The target is an integrase-like protein from Flavobacteriaceae: MRTTKTFSIQFWADTRKTKDDETLIYARITMDQKRLSICLKRKVPRELWDTETKRVLGNSLMAKQLNQYFDLAKSQLYQSYMELKAADKQLTA

The starting design is a 94-residue minibinder: MSEDEEIDEFLDELMRQARREAREPPETLRFRVALGIPLQSKVDPRRLARRLARRLSPDDARELRRLVRRARGSRAGILMAIAWAIVRDARRRQ

Modelled complex:
Amino acid sequence: MRTTKTFSIQFWADTRKTKDDETLIYARITMDQKRLSICLKRKVPRELWDTETKRVLGNSLMAKQLNQYFDLAKSQLYQSYMELKAADKQLTA
Amino acid sequence: MSEDEEIDEFLDELMRQARREAREPPETLRFRVALGIPLQSKVDPRRLARRLARRLSPDDARELRRLVRRARGSRAGILMAIAWAIVRDARRRQ
């Protein structure tokens, strides 16, 4: 029996909003069975986004920097969520 | 473009998006707003809250300032205070 709520993060590309062969990346966050999206204000070349791995393909500096940004953002979002939950409880008590 | 103009444009976008999502549960929307601010901007949350207060009704601005004081300088607390005010404004304007 689960007594704690879930929190998970996935990155995805909105390929329907491709402009100049680039597409925007969003963070999809699932929180307590609710899903929400946050635009990361980052674009990747559409042909380099791997929908299976959720990564930018290739060994270019751009690809490495973007994938590193995604790893950092995911870690920071987990930490931020815990801090924000505590703050919300404190402010609304 | 000045820093204040950049902040005001960011606030415009935050508030417009919250209005589009005003039918979502308020808790969910608060967390979307609060989580999104650091991902989308490097603006100081204290400065963001001060500029936001100018765009709210007197009652909502007073509540925002109260929540910011209750946050006691906590970055997470100030972000949640901003999120509370934006969500309240969005739901009031429906």
């Amino acid at each position: 029996m689960r007594t704690t709520k879930t929190f998970s993060i996935q990155f995805w590309a909105d390929t329907r909003k491709t402009k100049d062969d680039e597409t925007l990346i969003y963070a999809r966050i699932t929180m307590d069975q609710k899903r929400l999206s946050i635009c990361l204000k980052r674009k990747v070349p559409r042909e380099l986004w791997d929908t299976e791995t959720k990564r930018v393909l290739g060994n270019s500096l751009m690809a490495k920097q973007l994938n590193q940004y995604f790893d950092l953002a995911k870690s920071q979002l987990y930490q931020s969520y815990m801090e924000l939950k505590a703050a919300d409880k404190q402010l609304t008590a | 473009m000045s820093e204040d103009e950049e902040i005001d444009e960011f606030l415009d976008e935050l508030m417009r998006q919250a209005r589009r999502e005003a039918r979502e549960p308020p808790e969910t929307l608060r967390f979307r707003v609060a989580l999104g601010i650091p991902l989308q901007s490097k603006v100081d949350p204290r400065r963001l809250a001060r500029r936001l207060a100018r765009r709210l009704s007197p009652d909502d601005a007073r509540e925002l300032r109260r929540l910011v004081r209750r946050a006691r300088g906590s970055r997470a607390g100030i972000l949640m205070a901003i999120a509370w005010a934006i969500v309240r404004d969005a739901r009031r304007r429906q």

The site combines a helical face, including target Leu77, Tyr81, Leu84, Asp88 and Leu91, with strands bearing Met31, Leu36 and Ile38. Binder helix 2 lies across both, while helices 4 and 5 meet the region around target Asp88 and Leu91. All structures and outcomes here are computed predictions, plausible but untested by experiment.

## Candidate 1

Leu35Gly + Leu67Ala + Ala71Leu alters a leucine resting against target Leu77, Ser80, Tyr81 and Leu84, and two residues beside target Leu91. The combination is predicted to destabilize the complex severely. No reliable binding arrangement emerges. Glycine may both empty the contact and loosen helix 2, though its effect is not isolated.

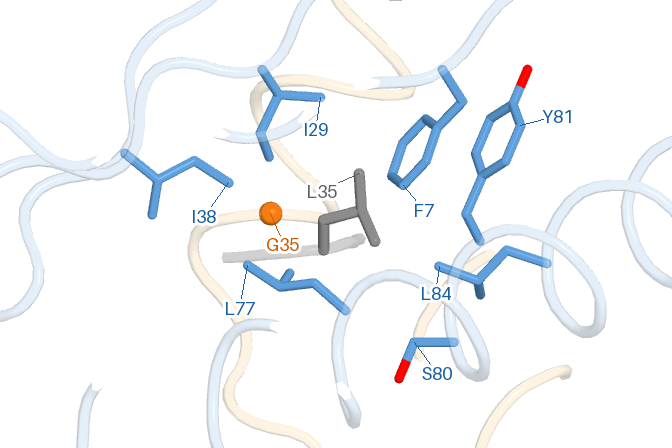
Leu35Gly overlaid on the starting pose near target Leu77, Tyr81 and Leu84, with the old side chain gray, the new orange and target residues blue. Each close-up shows one of several predicted models, with close polar atoms joined by dashes; the discussion ignores those that don't recur across predictions.

## Candidate 2

Arg30Lys exchanges a residue that forms a salt bridge with target Asp88. Predicted stability is essentially unchanged. Lysine keeps the bridge, suggesting that either positive side chain serves.

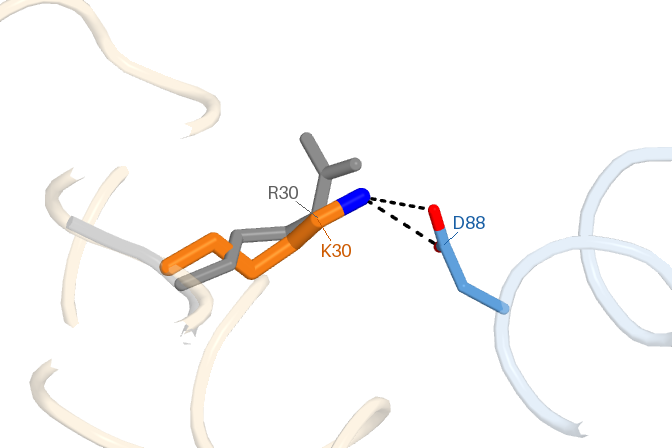
Arg30Lys beside target Asp88.

## Candidate 3

Arg30Leu + Ala34Glu + Leu39Ser changes that bridging arginine, an alanine on target Leu84, and a leucine against target Ile38, Leu40 and Leu77. These replacements are predicted to destabilize the complex. The binder shifts position, Glu34 hydrogen-bonds to target Ser80, and Ser39 has no steady partner. Polar groups probably suit this greasy stretch poorly.

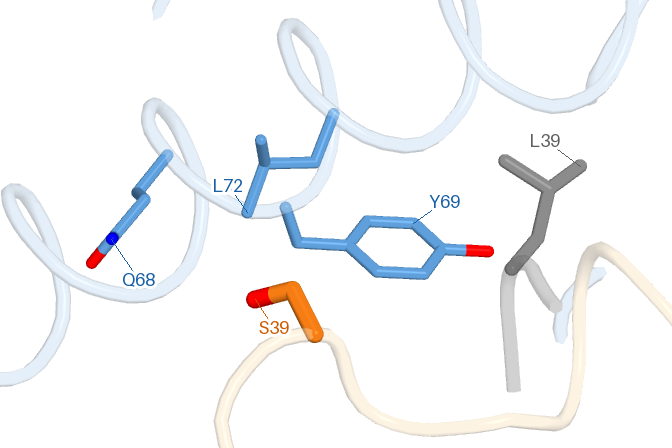
Leu39Ser near target Gln68, Tyr69 and Leu72, with the earlier binder overlaid.

## Candidate 4

In Arg32Val + Met80Tyr + Trp84Arg, the arginine touches target Leu36, the methionine meets target Leu84 and Asp88, and the tryptophan hydrogen-bonds to that aspartate. Strong destabilization is predicted. Tyr80 now hydrogen-bonds to target Asp88, but Arg84 makes little contact and binder Arg30 loses its bridge. Disturbed packing along helix 5 may contribute.

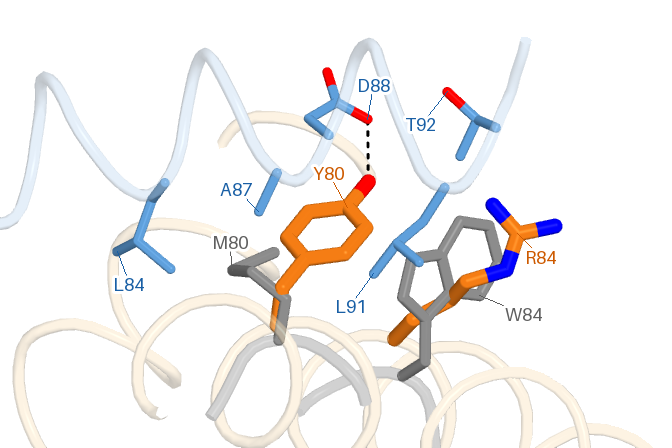
Met80Tyr + Trp84Arg near target Leu84, Asp88, Leu91 and Thr92.

## Candidate 5

Phe31Glu + Arg32Ile + Leu35Ile revisits two helix 2 positions and replaces a ring nestled among target Met31, Tyr81, Leu84, Lys85 and Asp88. It is predicted to destabilize the complex greatly. Both isoleucines find hydrophobic partners, but Glu31 retains only target Met31, making the lost ring the likeliest cause.

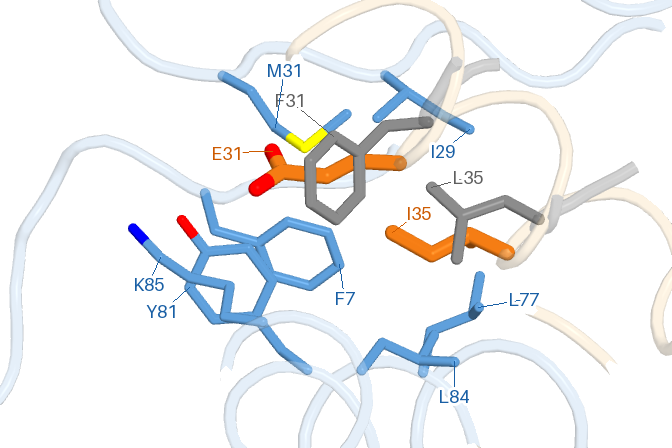
Phe31Glu + Leu35Ile among target Met31, Leu77, Tyr81 and Leu84.

## Candidate 6

Thr28Ile + Arg70Leu + Ala81Ile changes two marginal contacts and an arginine that hydrogen-bonds to the backbone of target Gln90 and Leu91. The model predicts a far less stable complex and cannot place the binder confidently. Leucine's inability to form side-chain hydrogen bonds is one possible reason.

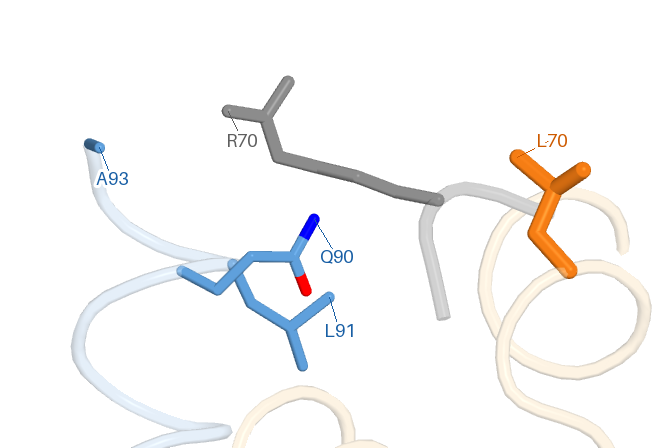
Arg70Leu overlaid on the starting pose near target Gln90, Leu91 and Ala93.

## Candidate 7

Phe31Val + Leu39Phe + Trp84Ser replaces both rings contacting target Asp88, along with the leucine on target Ile38. The set is predicted to destabilize the complex. Phe39 keeps the leucine's partners, whereas Val31 reaches only target Met31 and Tyr81, and Ser84 disengages. The smaller side chains probably leave too much surface uncovered.

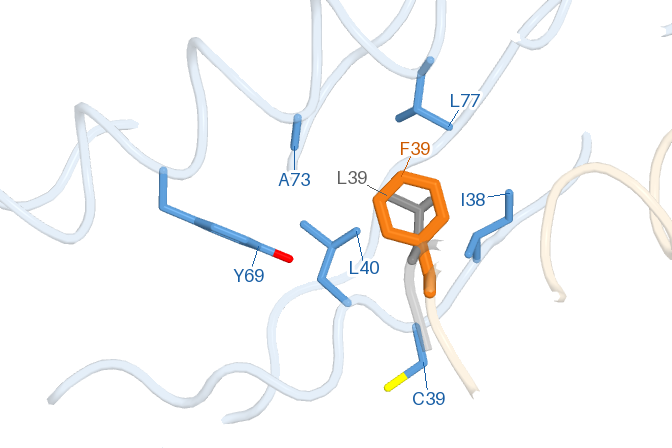
Leu39Phe beside target Ile38, Leu40 and Leu77.

## Candidate 8

Arg32Gly + Leu35Tyr + Trp84Tyr involves contacts with target Leu36, the Leu77 patch and Asp88, respectively. Predicted stability falls. Tyr35 stays in the patch and Tyr84 preserves the hydrogen bond, but Gly32 only grazes the strand, which may account for the loss.

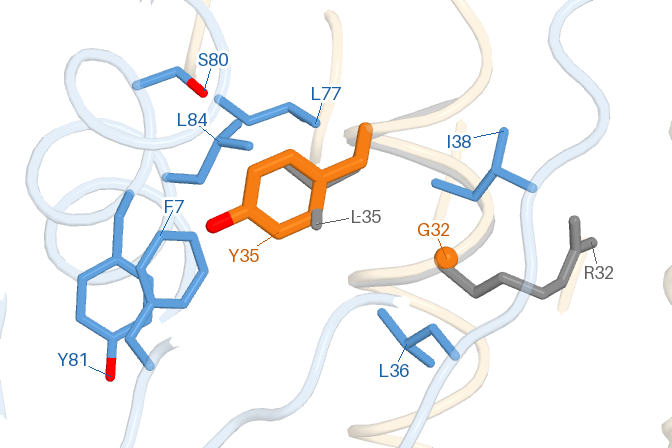
Arg32Gly + Leu35Tyr near target Phe7, Leu36, Leu77 and Tyr81.

## Candidate 9

Gln40Glu + Ala81Trp + Trp84Val alters hydrogen-bond partners of the target's Cys39 backbone and Asp88, plus an alanine near target Leu91. This is predicted to destabilize the complex sharply. With no dependable pose, contacts cannot explain why, and the starting design remains the current lead.

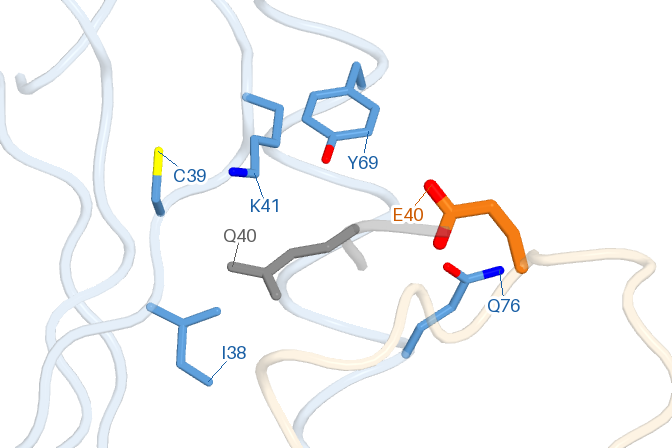
Gln40Glu overlaid on the starting pose near target Cys39 and Lys41.

## Candidate 10

Phe31Arg changes only the ring lying among target Met31, Tyr81, Leu84, Lys85 and Asp88. On its own, it is predicted to destabilize the complex severely. Arg31 gains a salt bridge to target Asp88, but gives up the hydrophobic partners and approaches the positive target Lys85. A charge pair apparently cannot substitute for this packing.

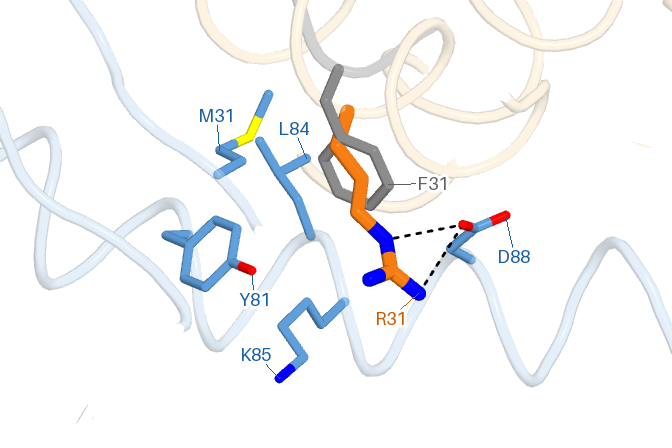
Phe31Arg among target Met31, Tyr81, Leu84, Lys85 and Asp88.

## Candidate 11

Glu21Asn + Glu24Ala + Arg32Met replaces two glutamates without steady partners and the arginine on target Leu36. The trio is predicted to stabilize the complex and becomes the current lead.

Met32 spreads across target Ile29, Met31, Lys34, Arg35 and Leu36. Asn21 hydrogen-bonds to the target's Arg35 backbone, Ala24 meets target Lys34, and binder Leu14 and Gln17 join the interface. A flexible, uncharged methionine plausibly suits these strands, although the three replacements share the credit.

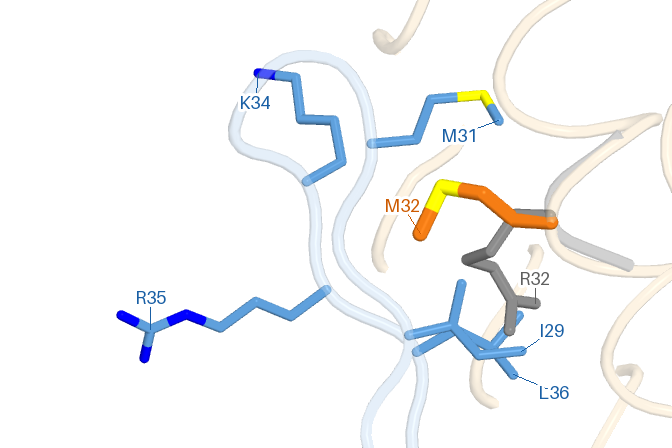
Arg32Met near target Ile29, Met31 and Leu36, with the earlier binder overlaid.

## Candidate 12

Glu6Asp + Asn21Ile + Gln40Phe changes an unengaged glutamate, the asparagine bonded to target Arg35, and the glutamine against target Lys41. Further stabilization is predicted, and all three carry forward. Binder Asp6 and Glu9 form salt bridges with target Lys41, while Ile21 and Phe40 make only glancing contact. The bridges may help, but the cause is unclear.

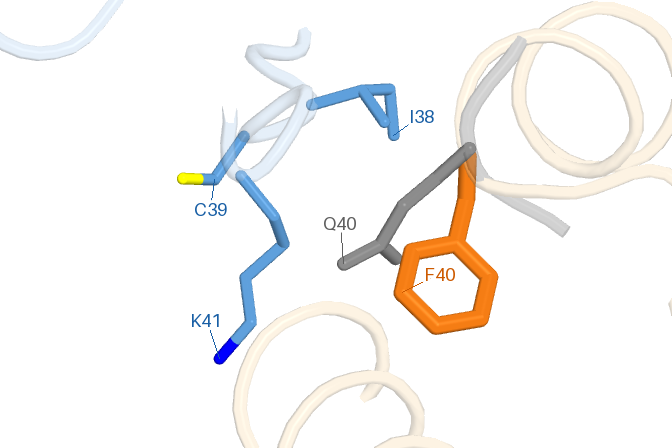
Gln40Phe beside target Ile38, Cys39 and Lys41.

## Candidate 13

Pro38Val replaces a helix 2 proline with no lasting target contact. It is predicted to stabilize the complex and joins the current lead. Val38 rests against target Gln76, Leu77 and Ser80, and binder Leu39 gains contact with target Ile38 and Leu77. Valine likely helps by covering this surface, and perhaps by restoring the backbone NH that proline lacks.

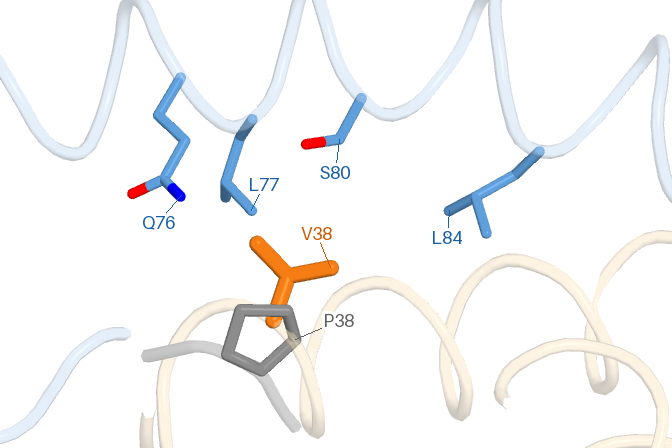
Pro38Val near target Gln76, Leu77 and Ser80.

## Candidate 14

Arg30Ala + Ala76Leu + Gly77Ser affects the bridge to target Asp88, a contact with target Glu83, and a glycine near target Ala87. Predicted stability holds level, so the current lead stays. The bridge disappears while Leu76 reaches target Leu84. Either the bridge matters little or new packing offsets its loss.

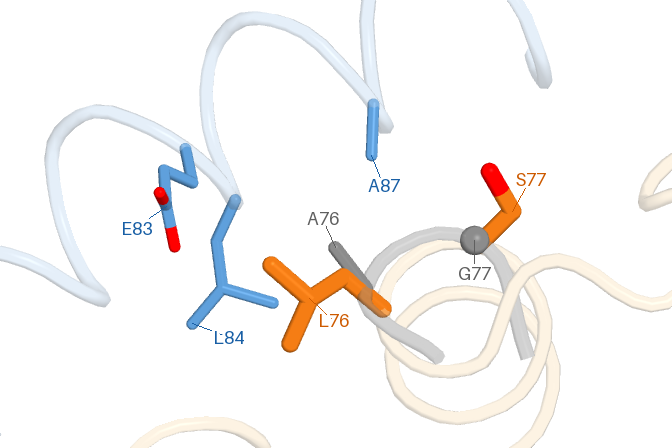
Ala76Leu + Gly77Ser near target Glu83, Leu84 and Ala87.

## Candidate 15

Glu9Arg reverses a charge paired with target Lys41. The complex is predicted to be about as stable, and the replacement is not kept. Arg9 finds no steady partner, suggesting that this salt bridge contributes little.

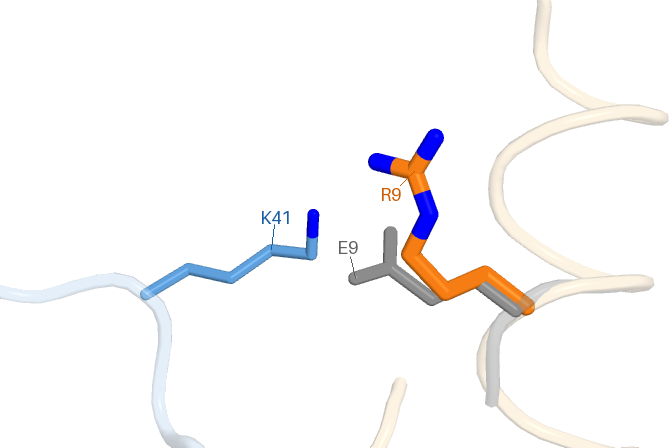
Glu9Arg near target Lys41.

## Candidate 16

Gln17Trp + Arg70Lys + Ala76Ile changes residues bonded to the target backbone at Ser37 and at Gln90, Leu91 and Ala93, plus the alanine on target Glu83. The predicted effect is neutral, leaving the current lead in place. Trp17 bonds to the target's Arg35 backbone instead, and Lys70 retains target Leu91 and Ala93. Alternative hydrogen-bond donors seem acceptable here.

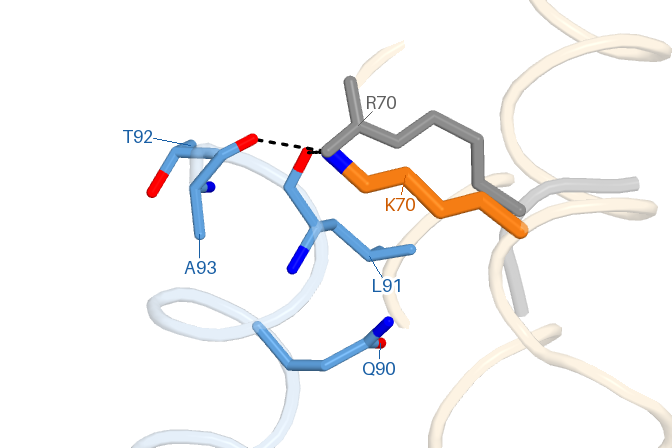
Arg70Lys beside target Gln90, Leu91 and Ala93.

## Candidate 17

Gln17Leu + Met32Phe + Ala81Ser alters the partner of target Ser37, the methionine across the strands, and an alanine near target Leu91. Together they are predicted to destabilize the complex greatly. Leu17 loses the hydrogen bond. Phe32 packs broadly, but binder Phe10, Leu14 and Ala24 lose contacts, so the rigid ring may displace its neighbors.

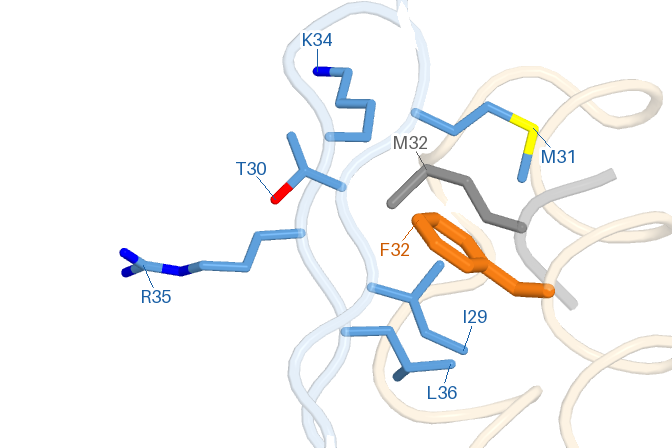
Met32Phe against target Ile29, Met31, Lys34 and Leu36.

## Candidate 18

Leu14Ile + Met32Leu + Ala71Val changes two residues on target Leu36 and one brushing target Leu91. Little changes in predicted stability, and none is carried forward. Leu32 still covers the strands, and Val71 meets target Leu91. Position 32 appears to accept an aliphatic side chain of similar size.

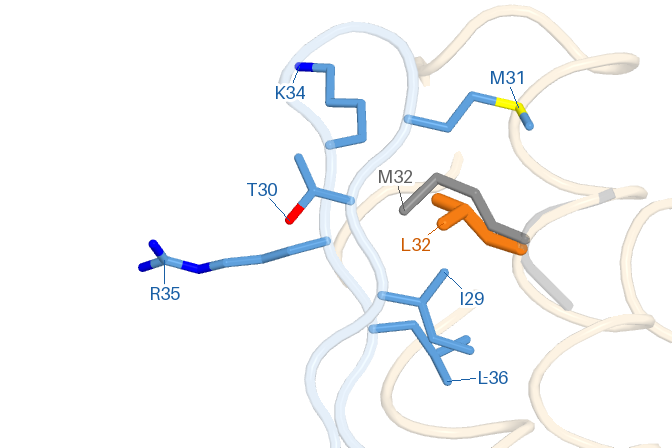
Met32Leu against target Ile29, Thr30, Met31 and Leu36.

## Candidate 19

Ala24Pro + Ala34Met + Leu39Ile replaces alanines on target Lys34 and Leu84, and a leucine now among target Ile9, Ile29, Ile38 and Leu77. Pronounced destabilization is predicted. Ile39 trades target Ile29 and Leu77 for Ala27 and Ala73, while binder Leu35 and Arg70 lose contacts. Altered bulk and branching may upset how helix 2 sits, and the loop proline could also contribute.

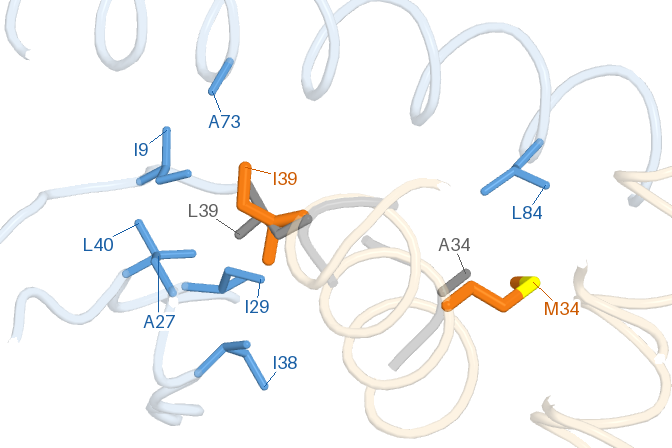
Ala34Met + Leu39Ile near target Ile9, Ala27, Ile38, Ala73 and Leu84.

## The resulting design

The best design is candidate 13, carrying Glu6Asp + Glu21Ile + Glu24Ala + Arg32Met + Pro38Val + Gln40Phe, and its complex is predicted to be far more stable than the starting one.

Its sequence is: MSEDEDIDEFLDELMRQARRIARAPPETLRFMVALGIVLFSKVDPRRLARRLARRLSPDDARELRRLVRRARGSRAGILMAIAWAIVRDARRRQ

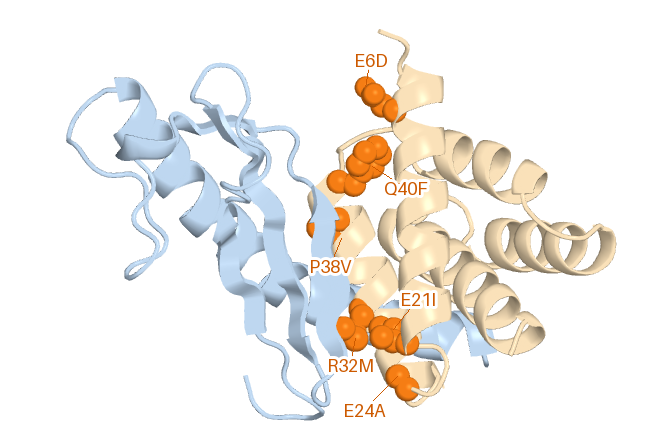
The final complex, with the target pale blue, the binder pale orange and side chains that differ from the start as orange spheres.

The predictions favor a hydrophobic face on binder helix 2: phenylalanine at 31, leucines at 35 and 39, valine at 38, and methionine or leucine at 32. Single replacements support positions 31 and 38, while the rest is inferred from combinations. Around this face, hydrogen-bond donors are favored at binder positions 17 and 70, facing the target backbone, and at 84, where an aromatic donor meets target Asp88. The salt bridges from binder positions 9 and 30 appear dispensable.

The predictions argue most directly against burying a charge at binder position 31. They also caution against glycine at 32 or 35, phenylalanine at 32, serine at 39, and small side chains at 84.